# Editing a minibinder against a DUF3846 protein

The starting design is a 63-residue minibinder, a leading loop followed by helices, set against a DUF3846 domain-containing protein from Microbacteriaceae. All structures and outcomes here are computed, and none has been confirmed by experiment.

Target: MVTGIVIPHDITKALQKVEFQNLADYQAAVGGYIETIQLDDHPLLIVANEEGKIGRLPLNERATCLWWLLNPAGLGGDELVGDVVLLGPIKRGEITSAPEKIVALILESKRFQVQVRLSQEFDTWVPIGKLVDDFFEATLRALRLMEVWSPPGDVNVVASE

Starting binder: SNGLLASGNIPTDDEITEAFVAILQRLRDEYPDDVDRILAIAERGDFEKFVEVFNEFMDKVLD

A model of the two together, with the target as the first chain:
């Protein structure tokens, strides 16, 4: 059993924590054969329909914004379409579960904070702006901040305590 | 780790000030009057007001 987060393209549908048993389950979730996008700096894998753009599946705004947050070099570039699954990295040829802390951040948190640090050499994060109660609103604010806060600095989204 | 899970040490007032000033300098071309006003508060040493006014400004910019 592999735990993941389904991000529906339809913004009126909530994200779902789903248990996957095999390849057929991944294919059913995205509506076709899968492609995988490994996030080198994060313990995460994005799974999408490999023919989604040819099939003219609708834009997945939430998955695309999250992908850009986790891969800032790609900001404003390629997009994700159709229903998307967030999972853990491939290990020994097998897809792994999304990390429990990421699942909790996205699905179980109520308040979110955008943060910055001066450079990747710093381990101190400074909160920016108000707390928000939607993860993807916080993600969008983080993306807007990245227009002025770029290397050597970083931007982050966390749950508020 | 960069991104979603990084929650480091609690920042000091000086660390907060340094980050806010760096962001303000990058926004100065677009918002010169706002930035100059907010920096003047920091120069007076009124940290609590600096944080309040900075974050009100950022909420405008990020909305």
């Amino acid at each position: 059993m592999v735990t993941g987060i389904v991000i529906p393209h339809d913004i009126t549908k909530a994200l779902q924590k789903v248990e996957f048993q095999n390849l057929a389950d991944y294919q059913a979730a995205v509506g076709g054969y899968i492609e995988t996008i490994q996030l080198d700096d994060h313990p995460l894998l994005i799974v999408a329909n490999e023919e989604g753009k040819i099939g003219r599946l609708p834009l997945n705004e939430r998955a695309t914004c999250l992908w850009w947050l986790l891969n800032p070099a790609g900001l404003g570039g390629d997009e994700l379409v159709g229903d998307v699954v967030l999972l853990g990295p491939i290990k020994r040829g097998e897809i792994t579960s999304a990390p429990e802390k990421i699942v909790a951040l996205i699905l179980e948190s109520k308040r979110f904070q955008v943060q910055v640090r001066l450079s990747q050499e710093f381990d101190t994060w400074v909160p920016i702006g108000k707390l928000v109660d939607d993860f993807f609103e916080a993600t969008l604010r983080a993306l807007r901040l990245m227009e002025v806060w770029s290397p050597p600095g970083d931007v982050n989204v966390v749950a508020s305590e | 780790s960069n991104g979603l899970l990084a929650s480091g040490n609690i920042p000091t007032d000086d660390e907060i000030t340094e980050a806010f000033v760096a962001i303000l300098q990058r926004l100065r071309d677009e918002y010169p009057d706002d930035v100059d006003r907010i920096l003047a508060i920091a120069e007076r040493g009124d940290f609590e007001k600096f944080v309040e006014v900075f974050n009100e400004f950022m909420d405008k910019v990020l909305d």

The binder's leading loop rests Leu4 against target Leu70, Leu105 and Phe135. Its first and third helices lie along the target loop bearing Val126 and Ile128 and the target helix spanning Arg141 to Trp149. Each round edits the incumbent, the best binder so far.

## Round 1

I need a binder at least as good as the incumbent. Does Ala19 to Val clear that bar?

Yes, it is predicted to surpass it. In the first helix, alanine touches only target Val126, while valine also reaches Leu118, probably filling nonpolar space between them. The binder's leading loop also gains backbone hydrogen bonds to target Val157 and Ala159. Val19 is carried forward.

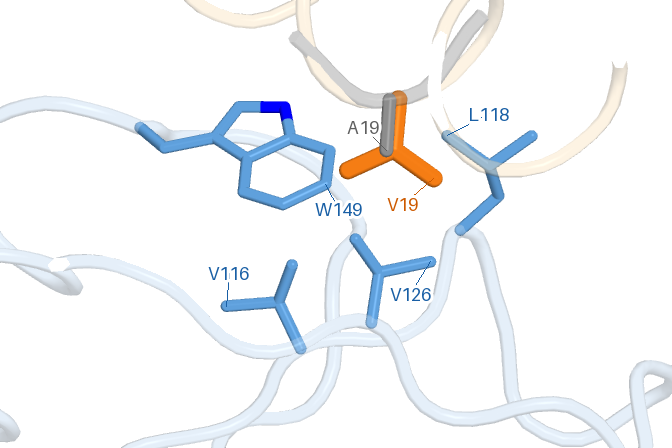
Ala19 to Val, with the old side chain gray, the new one orange, and target Val116, Leu118, Val126 and Trp149 blue. Here and below, any dashes link polar atoms that lie close in one sampled model; the description keeps to bonds found in a majority of the models.

## Round 2

Is Pro11 to Asn favourable or unfavourable for binding?

Unfavourable, as modelled. This loop proline lies against target Thr124 and Val126. Asparagine trades both contacts for a hydrogen bond to the backbone of target Trp125, apparently poor compensation for a rigid, nonpolar ring. Pro11 stays.

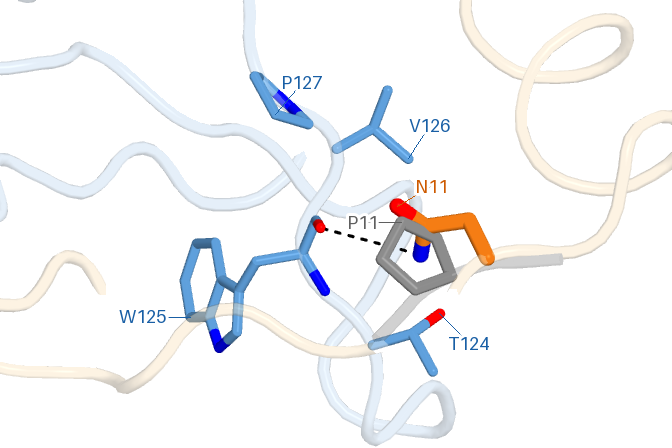
Pro11 to Asn beside target Thr124, Trp125 and Val126.

## Round 3

What's the verdict on Leu5 to Asn together with Ile23 to Leu?

Favourable: predicted binding improves. In the leading loop, Asn5 keeps leucine's contacts with target Trp125 and Asn156, loses His42, and adds a hydrogen bond to the Val155 backbone. In the first helix, Leu23 keeps target Trp149 and exchanges Ile128 for Leu145. Either the new bond or the repacking could be responsible, and both edits join the incumbent.

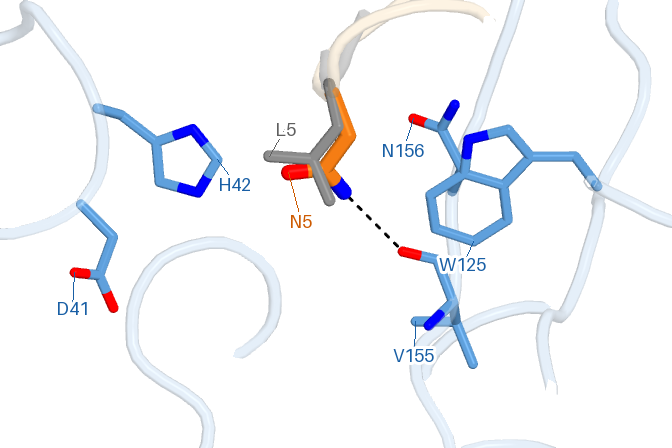
Leu5 to Asn near target His42, Trp125, Val155 and Asn156.

## Round 4

Does Leu62 to Gln improve recognition of the target?

No, predicted recognition worsens sharply. At the end of the third helix, leucine nestles against target Arg141, Arg144 and Leu145. Glutamine adds a hydrogen bond to the Arg141 backbone but no longer packs against Arg144. Leucine probably better suits a surface formed by Leu145 and the arginines' hydrocarbon stems, and it stays.

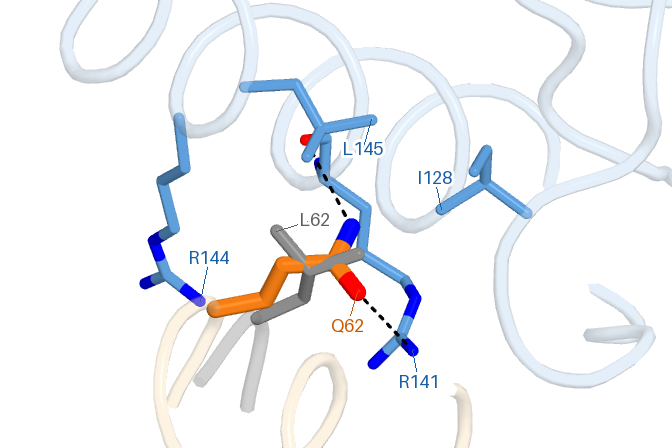
Leu62 to Gln among target Arg141, Arg144 and Leu145.

## Round 5

Is binding lower or higher after Asn9 to Tyr?

Lower, by prediction. This loop asparagine holds target Asp123 through both side-chain and backbone hydrogen bonds. Tyrosine loses both and leans on Thr124 instead, which suggests the site favours a compact polar partner. Asn9 remains.

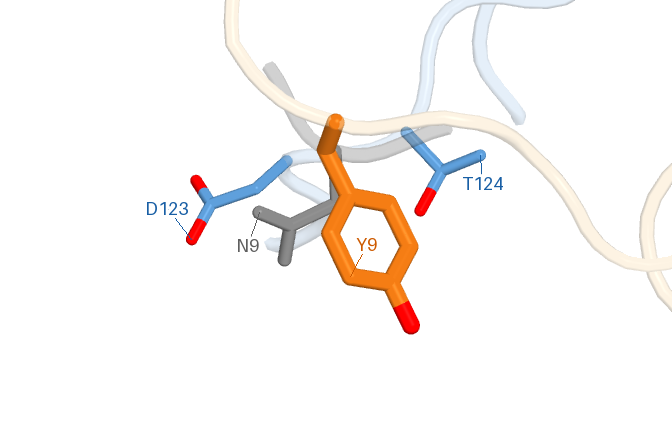
Asn9 to Tyr beside target Asp123 and Thr124.

## Round 6

Could Gly3 to His weaken the interaction?

Unlikely; it is expected to stay similar. Glycine in the leading loop only grazes the target. Histidine meets target Trp125 and Asn156 and pairs its backbone with Val155 and Val157, while binder Leu4 loses its hydrogen bond to Asn156. The changes may offset each other, and the incumbent stands.

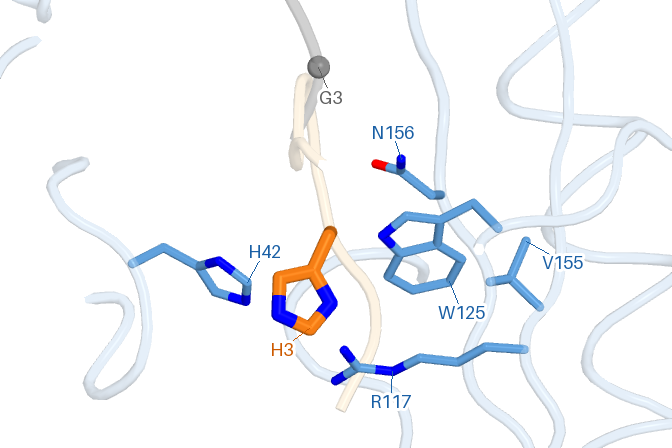
Gly3 to His near target Trp125, Val155 and Asn156, with the old binder laid onto the new pose.

## Round 7

Does Leu23 to Gln with Leu27 to Tyr at least match the incumbent?

No, it is predicted to fall far short. Gln23 keeps target Trp149 and hydrogen-bonds to the Ser150 backbone, but loses Leu145. One helical turn along, Tyr27 scarcely reaches target Val148, which leucine covered. Lost hydrophobic packing is a plausible cause, though the two edits cannot be separated. Both leucines stay.

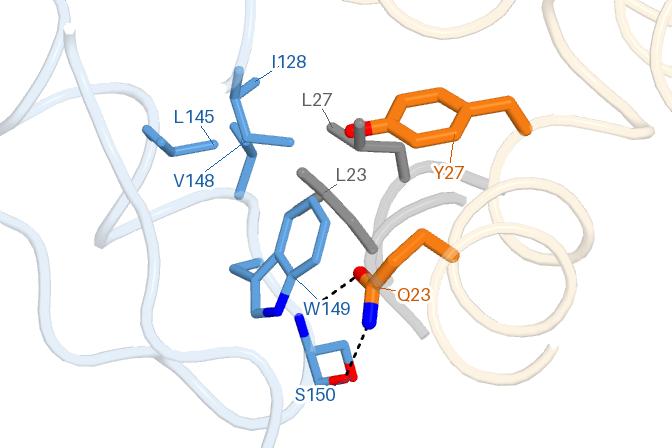
Leu23 to Gln and Leu27 to Tyr facing target Leu145, Val148, Trp149 and Ser150.

## Round 8

Is Leu23 to Tyr with Phe54 to Tyr favourable or unfavourable?

Strongly unfavourable in the prediction. Tyr23 adds target Val116 and Val148 to leucine's partners, while Tyr54, in the third helix, nearly loses phenylalanine's contact with target Ile128. Extra bulk or hydroxyl groups may fit this nonpolar surface poorly, but neither edit is isolated. Neither is kept.

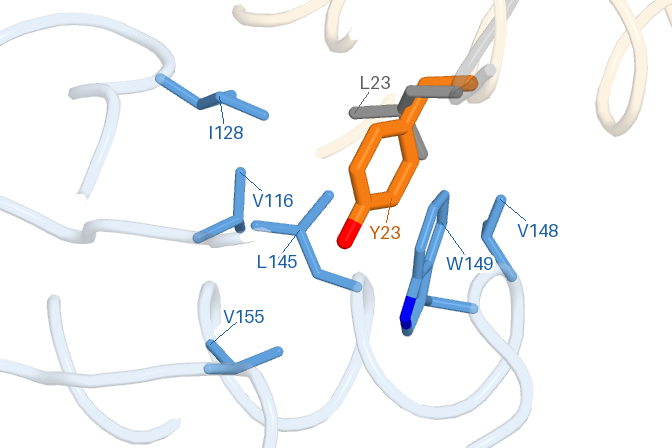
Leu23 to Tyr amid target Val116, Leu145, Val148 and Trp149.

## Round 9

What's the verdict on Phe54 to Lys?

Unfavourable, with much weaker computed binding. Lysine gives up target Ile128 for a hydrogen bond to the Pro127 backbone, and binder Pro11 and Phe20 lose target Val126. The phenyl ring probably supports a wider hydrophobic cluster that a charged side chain cannot. Phe54 is retained.

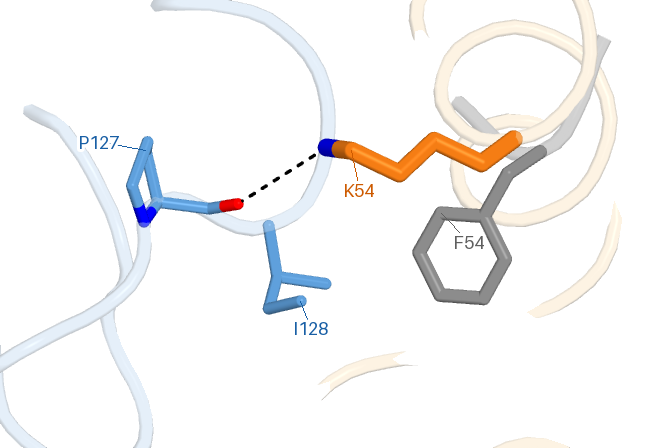
Phe54 to Lys beside target Pro127 and Ile128.

## Round 10

Does Asp59 to Thr improve recognition?

No, modelled recognition is far worse. From the third helix, aspartate forms a salt bridge with target Arg141 and a hydrogen bond to the Lys130 backbone. Neutral threonine keeps that hydrogen bond but loses the bridge and a contact with target Gly129. Charge likely matters in this basic patch, and Asp59 stays.

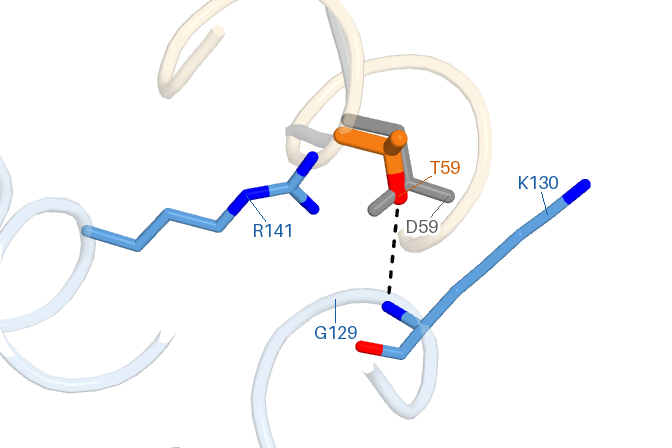
Asp59 to Thr near target Gly129, Lys130 and Arg141.

## Round 11

Is binding lower or higher after Asn2 to Tyr and Ala6 to Tyr?

It is predicted to be lower. In the leading loop, Tyr2 still touches target Lys101 but loses asparagine's hydrogen bond to its backbone. Tyr6 only repeats alanine's backbone bond to target Trp125. The rings seem to add bulk without finding new partners, though either could cause the decline. Both edits are dropped.

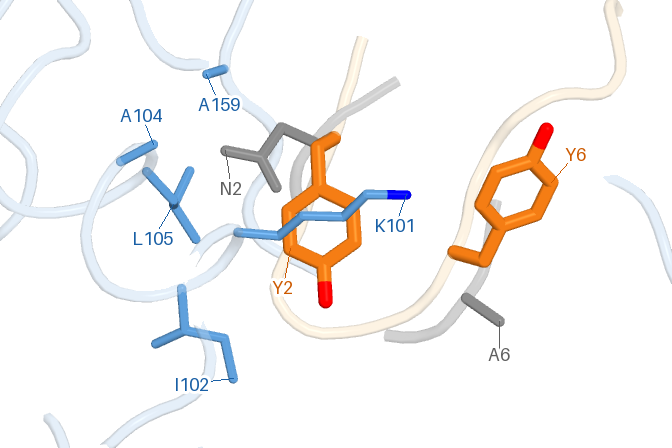
Asn2 to Tyr and Ala6 to Tyr, shown with target Lys101, Ile102, Leu105 and Ala159.

## Round 12

Could Phe20 to Glu weaken the interaction?

Yes, the prediction suggests it does. This first-helix phenylalanine covers target Val126 and Ile128, whereas glutamate merely brushes Val126. A carboxylate is presumably a poor match for two hydrocarbon side chains. Phe20 remains.

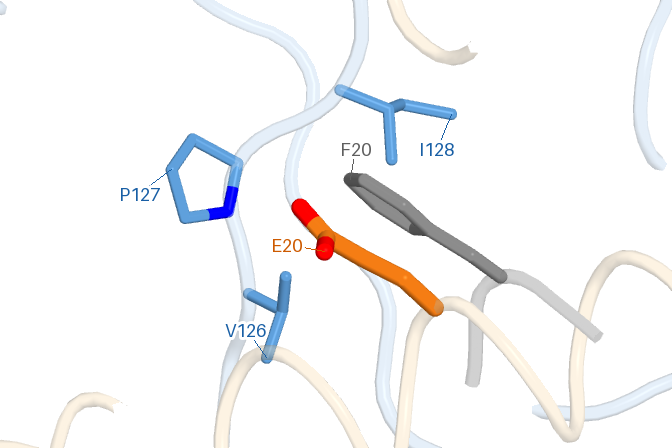
Phe20 to Glu beside target Val126, Pro127 and Ile128.

## Round 13

Does Asn5 to Gln with Leu62 to Gln measure up to the incumbent?

No, its predicted binding falls well short. The longer Gln5 loses asparagine's contact with target Trp125 and its hydrogen bonds to Val155 and Asn156. Gln62 lacks leucine's packing with target Arg144 and Leu145. Since Gln62 alone brings a large drop in round 4, the cost of Gln5 is uncertain. The incumbent is unchanged.

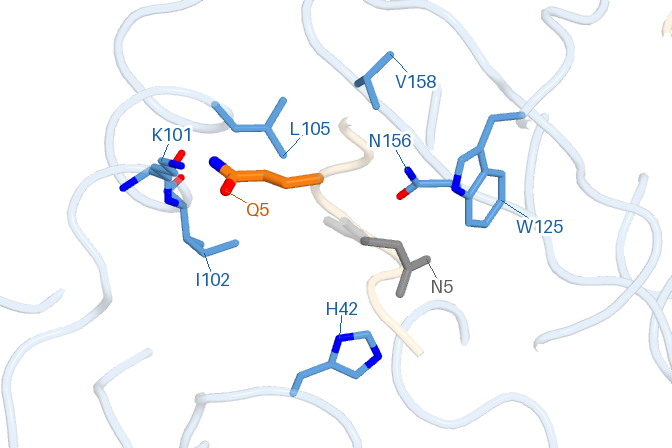
Asn5 to Gln near target His42, Trp125 and Asn156.

## Round 14

Is Ala22 to Trp favourable or unfavourable?

Neither; it looks neutral in the prediction. From the first helix, tryptophan keeps alanine's contact with target Trp149 and adds Leu118. Meanwhile binder Arg26 loses hydrogen bonds to the backbone of target Val148 and Trp149, perhaps cancelling any gain. Ala22 stays.

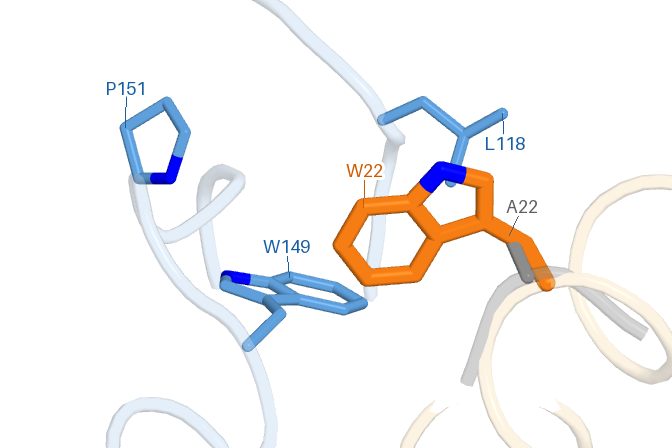
Ala22 to Trp near target Leu118, Trp149 and Pro151.

## Round 15

What's the verdict on Arg26 to Phe?

Neutral: predicted binding is about the same. This first-helix arginine touches target Trp149 and hydrogen-bonds to the backbone of Val148, Trp149 and Pro151. Phenylalanine forgoes those bonds and lies against Trp149 and Ser150, so aromatic packing may be an adequate substitute. The incumbent keeps Arg26.

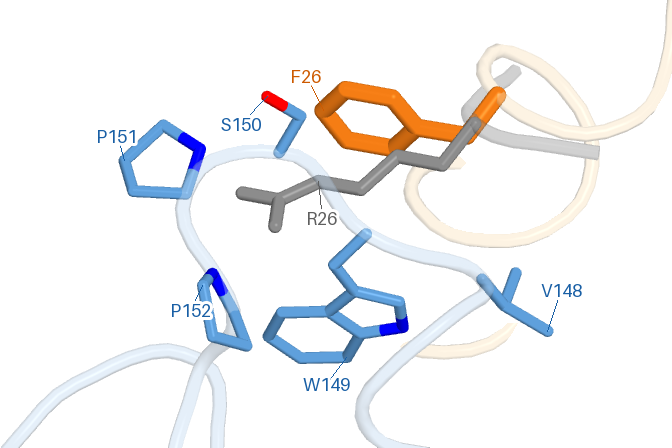
Arg26 to Phe beside target Val148, Trp149, Ser150 and Pro151.

## Round 16

Does Val19 to Arg improve recognition?

No, computed recognition worsens. Valine in the incumbent touches target Leu118, Val126 and Trp149. Arginine loses Val126 and hydrogen-bonds to the backbone of Leu118 and Ser150. The binder also shifts, and its Leu4 leaves target Leu70, Leu105 and Phe135. A long, charged side chain seems ill suited to a space that valine fills better than alanine. Val19 stays.

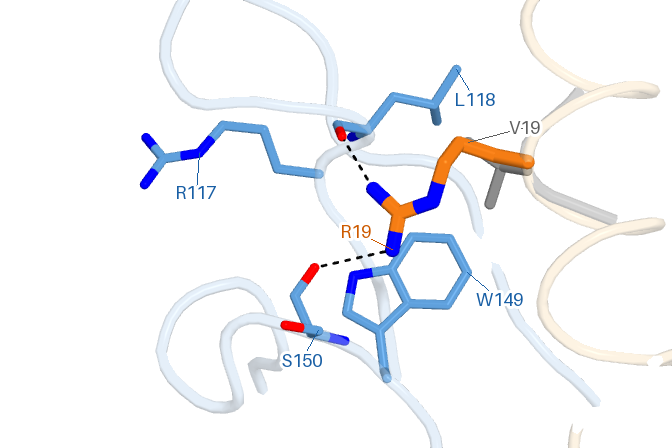
Val19 to Arg near target Leu118, Trp149 and Ser150, with the old binder laid onto the new pose.

## The resulting design

The best design overall comes from round 3 and carries Leu5 to Asn, Ala19 to Val and Ile23 to Leu. Its interface is confidently modelled, and it is predicted to bind far better than the start.

Final binder: SNGLNASGNIPTDDEITEVFVALLQRLRDEYPDDVDRILAIAERGDFEKFVEVFNEFMDKVLD

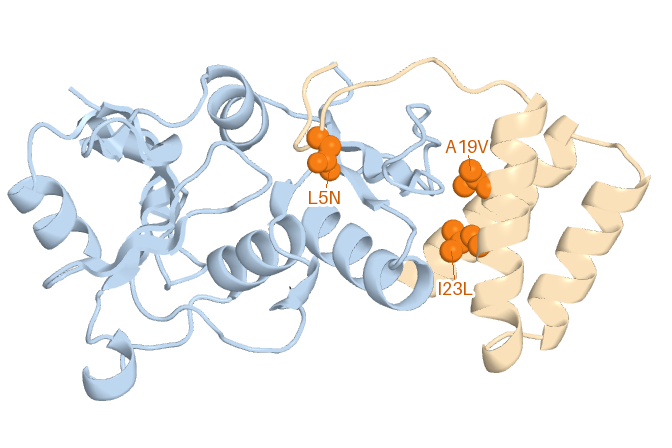
The final complex, with the target pale blue, the binder pale orange, and side chains that differ from the start as orange spheres.

## What does this target want from a binder?

The predictions favour a hydrophobic centre: compact valine at binder position 19, Phe20 and Phe54 against target Ile128, and Leu62 against target Leu145. They also favour acidic Asp59 opposite target Arg141, Pro11 on target Val126, and Asn9 bonding to target Asp123.

Support for binder Asn2, Asn5, Leu23 and Leu27 comes only from paired edits, and Leu4 sits in a hydrophobic patch but is never varied. Binder positions 3, 22 and 26 each accept an aromatic side chain without predicted gain.

The main thing the predictions advise against is trading nonpolar packing for a polar or charged group, even one that makes a new hydrogen bond. Removing the charge at position 59 also looks costly, and extra contacts alone do not assure better predicted binding.